Interviewer: One glutamate stands out on a helix of our target, a bacterial leucyl-tRNA synthetase, because both chains of the starting antibody Fv reach it.

The target sequence, possibly a single domain, is: MNQEIREYIESQTIDFKEILLRLAQIIDENLPEAESKIWHRHPVWFLEGNPTVGFSIQKPGVRLMFWSGADFGEKALNVLGKKFKDASIFYQHVSEIDQEDLARWLEKSRSIQWDYKNIVKRKGELVRLR

The starting heavy chain (HC) and light chain (LC) are: VH: QVQLQESGPGLVKPSETLSLTCTVSGFIPEKAFYHWVRQAPGKGLEWLGVIFNDTSTFYNTPFTSRLTISVDTSKNQFSLKLSSVTAADTAVYYCARIEVSEGVHWGQGTLVTVSS VL: EIVLTQSPDFQSVTPKEKVTITCRASQSVGNSLHWYQQKPDQSPKLLIKHADELVSGIPSRFSGSGSGTDFTLTINSLEAEDAATYYCQQRHGNLRTFGQGTKLEIK

Computed backbone of the complex, before any changes:
């Protein structure tokens, strides 16, 4: 696990720490090729410099977000972005995490990509890579 | 095509360990989930546990003290060991593989009888 | 522990009729509810995943609905080959449980 992300997780309350640790482990196992870092105050994983998956703590709980998740055809990712193609799920307990669902979503995130890396270069236009 | 085949002794004595192997043949994807499910004669399906490419295991709660699932990637096999068996453990045992691509493959099942 | 309760346990049905089978979860499973068909002396076969997603190759007369705790499998013009036992399965988190099963027989 990336040390910066481990430090972020260890600074959280015990209940959130369990969820975040589990998510980070599953993401690392399923996207070993991804580069990861703290980006805009939250852990984010990148494929070839493109933001792909990350998580944050919000009022409903831990938010897991896929930057291109709106096109996965996955109803469990039920919190959709208004302007972009992101989709999210919230967890309140570590027992809610389904590793089989996560493995499938992470695999889809390799083949379904919108070009967030170049959105500023394209003056806000989001273009499909895959 | 992918095929799964259960193998092991069909008769196990009470208090001993039930040991089964599932052999996976055909195309083997990098990421899959390997499950064991059983069905007592005339009864419903009972999920026992899962292993994900030897990284983690999750067992149904009643079995956590008796059940071990393991994988041998060099032989394309995964296995079940259930210790301290009784007549209540008599069942058809199925292995199943669930692929990340959402393919679901079942073995044909093997009957294990627990009897003296 | 998430308990799934199916209804009915058994139903004798006439071909071409609509059949509904229900599954109730003891706590919410979101849409993580799946339906299996098992014919005598055969391995289970997945019909519906994630409450309402028909699996490729399954006839369109099968459909699923529901979320949270209450789910339904519908066969919308029963065929003779649909005589089987049907199970719901939950996948909330990493643990799995099956309902007790619903046996359909053709009259």
């Amino acid at each position: 696990m990336n040390q910066e992300i481990r430090e972020y997780i260890e600074s959280q309350t015990i209940d959130f720490k369990e969820i975040l640790l589990r998510l980070a482990q599953i993401i690392d196992e399923n996207l070993p090729e991804a580069e990861s870092k703290i980006w805009h105050r939250h852990p984010v994983w990148f494929l070839e410099g493109n933001p792909t998956v990350g998580f944050s703590i919000q009022k409903p709980g831990v938010r897991l977000m896929f930057w291109s998740g709106a096109d996965f055809g996955e109803k469990a990712l039920n919190v959709l972005g208004k302007k972009f193609k992101d989709a999210s799920i919230f967890y309140q307990h570590v027992s809610e995490i389904d590793q089989e669902d996560l493995a499938r979503w992470l695999e889809k995130s390799r083949s379904i990509q919108w070009d967030y890396k170049n959105i500023v270069k394209r003056k806000g236009e989001l273009v499909r890579l895959r | 095509q992918v095929q799964l085949q259960e193998s092991g002794p069909g008769l196990v004595k009470p208090s001993e360990t039930l040991s089964l192997t599932c052999t996976v043949s055909g195309f083997i994807p990098e990421k899959a989930f390997y499950h064991w499910v059983r069905q007592a004669p005339g009864k419903g399906l009972e999920w026992l546990g899962v292993i994900f490419n030897d990284t983690s295991t999750f067992y149904n709660t009643p079995f956590t003290s008796r059940l071990t699932i393991s994988v041998d990637t060099s032989k394309n096999q995964f296995s079940l060991k259930l210790s301290s068996v009784t007549a209540a453990d008599t069942a058809v045992y199925y292995c199943a593989r669930i692929e990340v691509s959402e393919g679901v493959h079942w073995g044909q099942g093997t009957l294990v009888t627990v009897s003296s | 522990e998430i308990v799934l309760t199916q209804s009915p346990d058994f139903q004798s049905v006439t071909p071409k009729e609509k059949v509904t089978i229900t599954c109730r979860a003891s706590q919410s499973v979101g849409n993580s509810l799946h339906w299996y068909q098992q014919k005598p002396d055969q391995s289970p076969k997945l019909l519906i995943k994630h409450a309402d997603e028909l699996v490729s190759g399954i006839p369109s007369r099968f459909s699923g609905s529901g979320s949270g705790t209450d789910f339904t499998l519908t066969i919308n013009s029963l065929e003779a080959e649909d005589a089987a036992t049907y199970y719901c399965q939950q996948r909330h988190g990493n643990l799995r449980t099956f309902g007790q099963g619903t046996k359909l027989e053709i009259k």

What surrounds that glutamate?

Designer: Every structure and binding outcome here is computed, not measured. Numbering runs sequentially along each chain, without an antibody scheme. The glutamate, target Glu100, lies against HC Phe33, hydrogen-bonds to HC His35, and forms salt bridges with LC Arg91 and LC Arg96.

Interviewer: Is binding tighter or looser after LC G30R+G93N?

Designer: Much tighter, by prediction. In CDR-L1, Gly30 has no steady contact, whereas arginine reaches target Ile89 and hydrogen-bonds to the backbone of target Phe90. Position 93 in CDR-L3 only grazes the target with either residue, so the arginine seems the likelier contributor. Although LC Arg91 loses its salt bridge, both replacements carry forward.

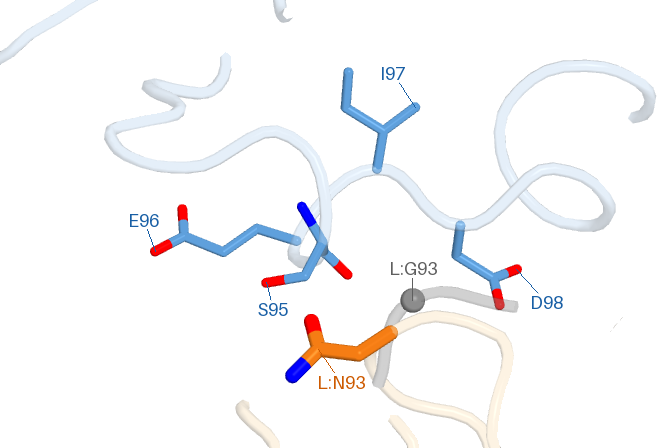
LC G93N beside target Ser95, Glu96, Ile97 and Asp98, with the old side chain gray, the new one orange and target residues blue. These views use one predicted model apiece and draw its polar contacts as dashes; only those that persist from model to model count as bonds in the text.

Interviewer: Is binding preserved in the LC R30W+N94K mutant?

Designer: No, predicted binding falls sharply. LC Arg30 and Asn94 both hydrogen-bond to the target backbone, the latter at Ile97 and Gln99. Replacing them may break those bonds, but the mutant cannot be placed reliably, so its contacts are unknown.

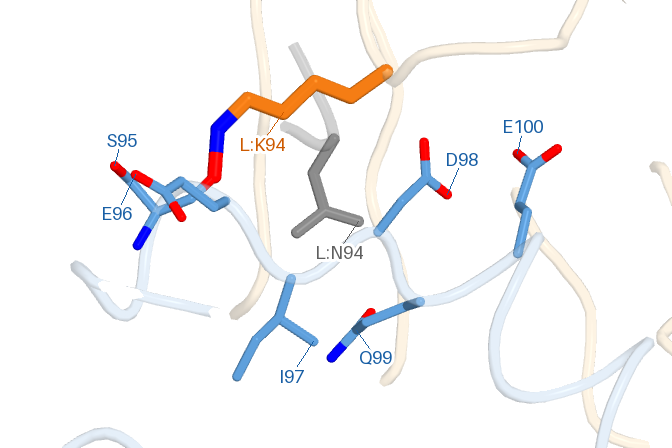
LC N94K with target residues Ser95 through Glu100.

Interviewer: Does HC F33R+I98N outperform the best design so far?

Designer: No, it is expected to underperform badly. Phe33 in CDR-H1 rests against target Glu100 and Ala103, while Ile98 in CDR-H3 just brushes that glutamate. Two hydrophobic side chains become polar, but without a trustworthy model of the complex, neither can be singled out.

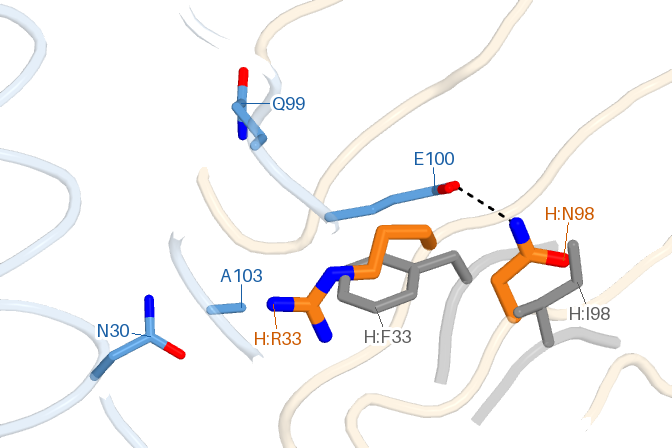
HC F33R+I98N with target Asn30, Gln99, Glu100 and Ala103.

Interviewer: Tighter or looser with HC D54E + LC R30G?

Designer: Neither, really, in the prediction. Position 54 in CDR-H2 loses its hydrogen bond to target Gln99, and LC position 30 lets go of target Ile89 and Phe90. Meanwhile HC Phe33 and Phe58 settle against target Gln99, which may compensate. Neither replacement is kept.

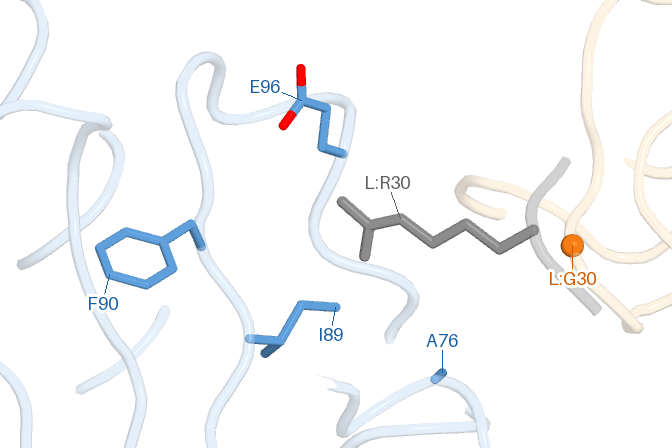
LC R30G with target Ala76, Ile89, Phe90 and Glu96.

Interviewer: Does binding survive HC F33P?

Designer: No, it is predicted to drop steeply, and no dependable bound arrangement emerges. Proline removes the aromatic ring that covers target Glu100 and Ala103. It also constrains the backbone, so either lost packing or a distorted loop could be responsible.

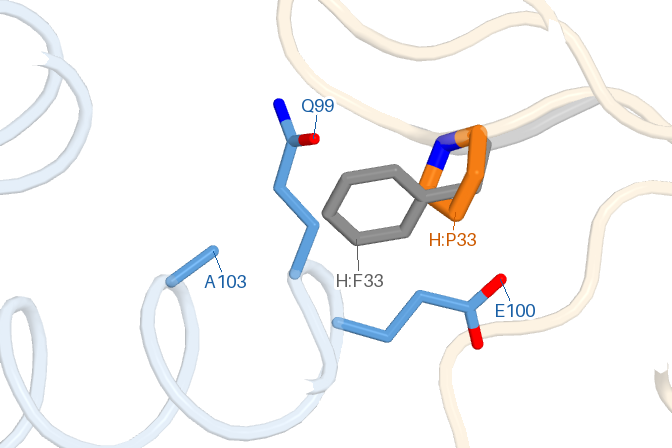
HC F33P laid onto the earlier design's pose, with target Gln99, Glu100 and Ala103.

Interviewer: Does HC F33R+F52I beat the best design so far?

Designer: No, their computed binding is alike, so it isn't adopted. HC Arg33 still lies against target Glu100, though no longer Ala103, and Ile52 in CDR-H2 covers target Gln99 and Glu100 as phenylalanine does. New hydrogen bonds, from HC Asn53 to target Asn30 and HC Ser56 to target Gln99, may offset packing lost elsewhere. Arginine is thus tolerated at HC 33 in this pairing, unlike with HC I98N.

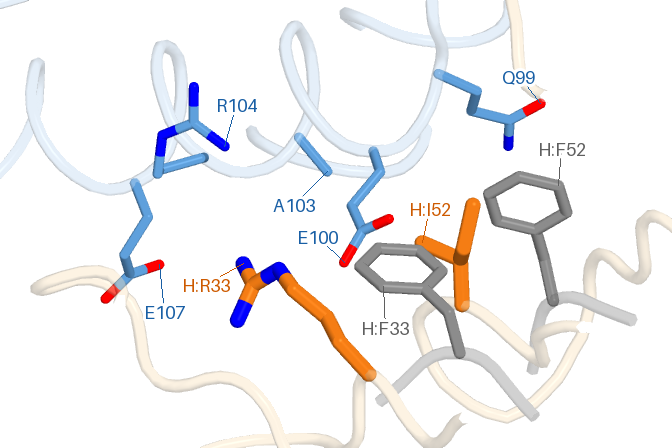
HC F33R+F52I with target Gln99, Glu100, Ala103, Arg104 and Glu107.

Interviewer: Tighter or looser after LC N93G?

Designer: Tighter, the prediction says, and the glycine stays. It only skims target Ser95 through Asp98, but neighbouring LC His92 regains contact with target Glu96, perhaps because the loop bends more easily. This design differs from the start only by LC G30R, which credits the earlier gain to that arginine, even though its removal alongside HC D54E changes little.

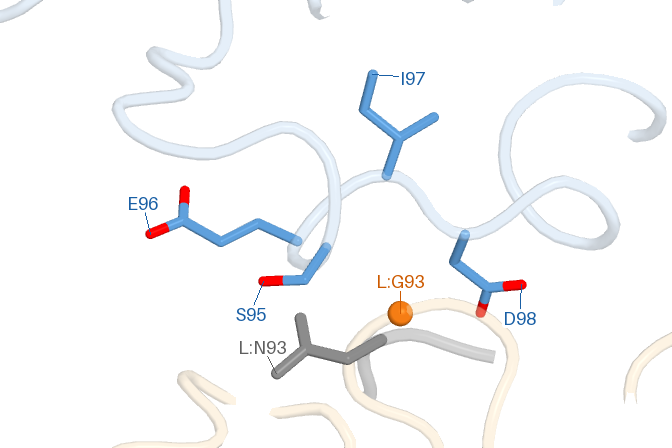
LC N93G with target Ser95, Glu96, Ile97 and Asp98.

Interviewer: Is binding preserved with LC N31S+R91K?

Designer: Preserved and improved, as modelled. LC Arg91 by now hardly reaches target Asp98, whereas lysine forms salt bridges with both Asp98 and Asp101, despite the target's positive Arg104 nearby. LC Ser31 sits against target Lys75, which asparagine only grazes, and LC His50 gains a backbone hydrogen bond to that lysine. Better charge pairing is a plausible cause, but the replacements arrive together, and both are kept.

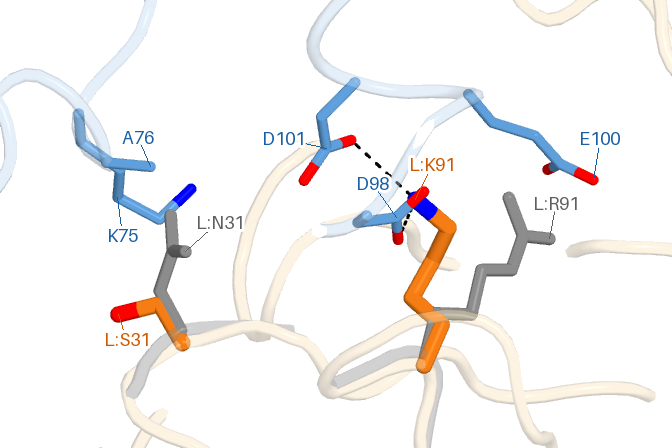
LC N31S+R91K with target Lys75, Ala76, Asp98, Glu100 and Asp101.

Interviewer: Does LC H92F outperform that design?

Designer: No, they are predicted to perform alike. Either ring lies against target Glu96, suggesting that this contact doesn't need histidine's nitrogens. Histidine stays.

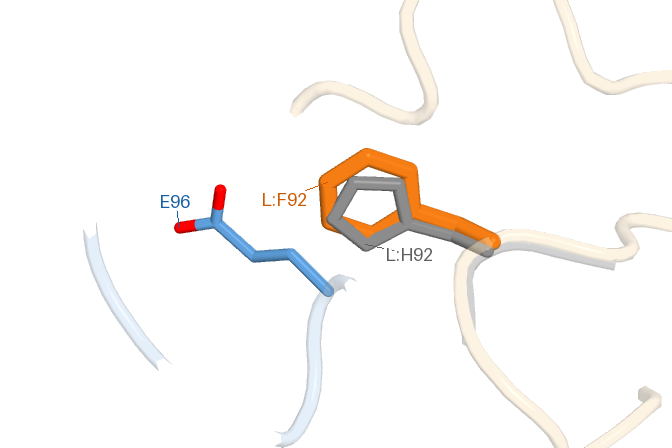
LC H92F with target Glu96.

Interviewer: Tighter or looser after LC H50E+R96N?

Designer: Far looser, by computation. Arg96 in CDR-L3 bridges target Asp98 and Glu100, while the shorter, neutral asparagine holds neither. Glu50 in CDR-L2 keeps the backbone hydrogen bond to target Lys75 but brings negative charge near target Asp101. Both could hurt on this acidic patch, even though LC Lys91 picks up target Glu100.

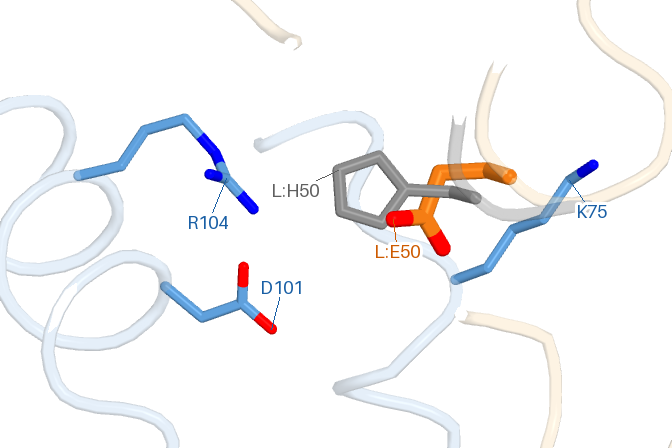
LC H50E with target Lys75, Asp101 and Arg104.

Interviewer: Is binding maintained in the LC R30K+R96N mutant?

Designer: No, expected binding is greatly reduced. In the best design so far, LC Arg30 bonds to the backbone of target Phe90 and pairs with target Glu96. Lysine keeps the charge but makes neither interaction, perhaps for want of arginine's reach and forked tip. Both LC Arg96 bridges vanish again, and LC Lys91 trades target Asp101 for Glu100, so the blame can't be apportioned.

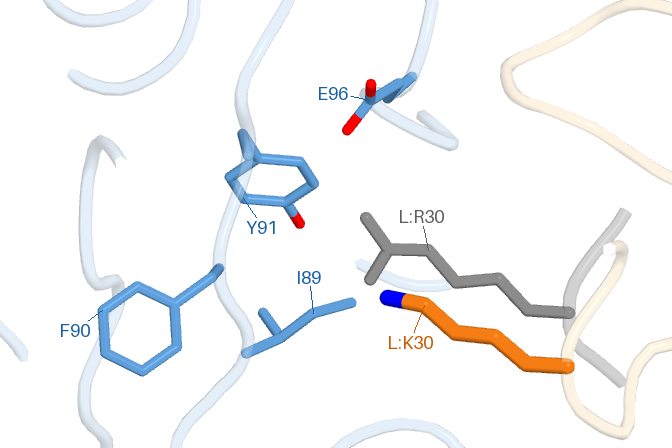
LC R30K with target Ile89, Phe90, Tyr91 and Glu96.

Interviewer: Does LC H92Y do better than the best design so far?

Designer: No, modelled binding is about level, and histidine remains. Tyrosine also leans on target Glu96, with no evident benefit from its hydroxyl.

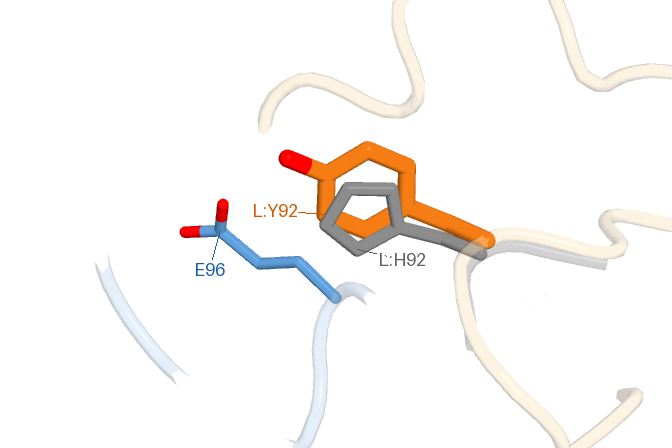
LC H92Y with target Glu96.

Interviewer: Tighter or looser with HC V100E + LC R30Y?

Designer: Much looser, in the prediction. Val100 in CDR-H3 nestles against target Arg104 and Glu107. Glutamate gains a salt bridge to that arginine, but gives up the Glu107 contact and approaches the like-charged target Glu74. LC Tyr30 loses the hold on target Phe90 and Glu96. Either replacement could account for the decline.

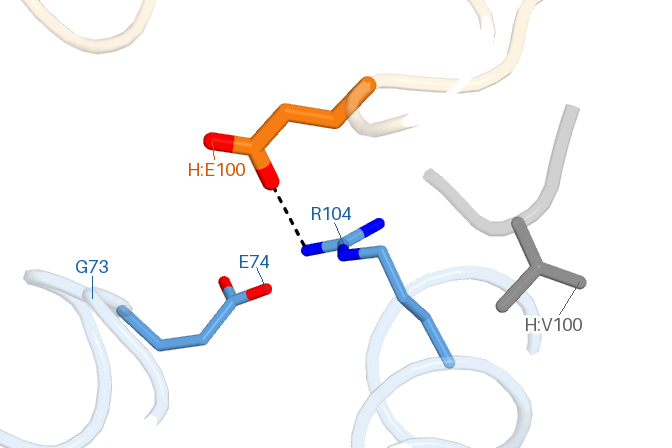
HC V100E, with the old binder laid onto the new pose, beside target Gly73, Glu74 and Arg104.

Interviewer: Is binding preserved with HC E102D + LC R96L?

Designer: No, it is predicted to weaken. Asp102 in CDR-H3 retains glutamate's packing and salt bridge with target Arg104 and no longer crowds target Asp101. LC Leu96 cannot pair with target Asp98 or Glu100, which makes it the likelier cause.

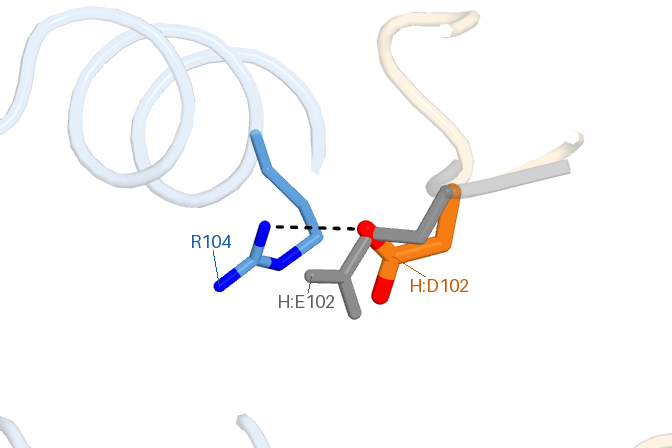
HC E102D with target Arg104.

Interviewer: Which design comes out best overall?

Designer: The one carrying LC G30R+N31S+R91K with an unchanged HC, predicted to bind far better than the start.

Its sequences are: VH: QVQLQESGPGLVKPSETLSLTCTVSGFIPEKAFYHWVRQAPGKGLEWLGVIFNDTSTFYNTPFTSRLTISVDTSKNQFSLKLSSVTAADTAVYYCARIEVSEGVHWGQGTLVTVSS VL: EIVLTQSPDFQSVTPKEKVTITCRASQSVRSSLHWYQQKPDQSPKLLIKHADELVSGIPSRFSGSGSGTDFTLTINSLEAEDAATYYCQQKHGNLRTFGQGTKLEIK

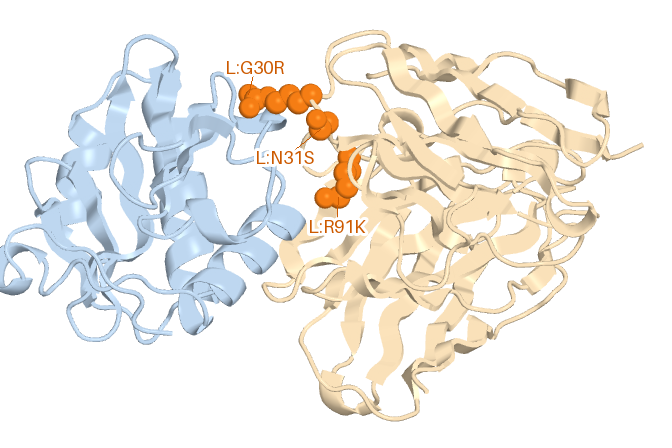
The whole final complex, with the target pale blue, the binder pale orange and side chains that differ from the start as orange spheres.

Interviewer: What does this target want from a binder?

Designer: The predictions favor positive side chains facing target Asp98, Glu100 and Asp101: arginine at LC 96 and lysine at LC 91, the latter accompanied by LC Ser31. They favor arginine at LC 30, reaching target Phe90 and Glu96, and glycine over asparagine at LC 93. At LC 92, histidine, phenylalanine and tyrosine serve alike.

The preferred model also has HC Phe33, Phe52 and Val100 covering the target helix, with hydrogen bonds from HC His35 and LC Asn94. Acidic residues meet the target's positive ones, HC Glu102 at Arg104 and LC Asp52 and Glu53 at Lys75.

The predictions argue against proline at HC 33. On the less certain evidence of paired replacements, they also discourage removing the charge at LC 96, adding acids at LC 50 or HC 100, putting lysine at LC 94, and exchanging LC Arg30 for lysine or an aromatic ring.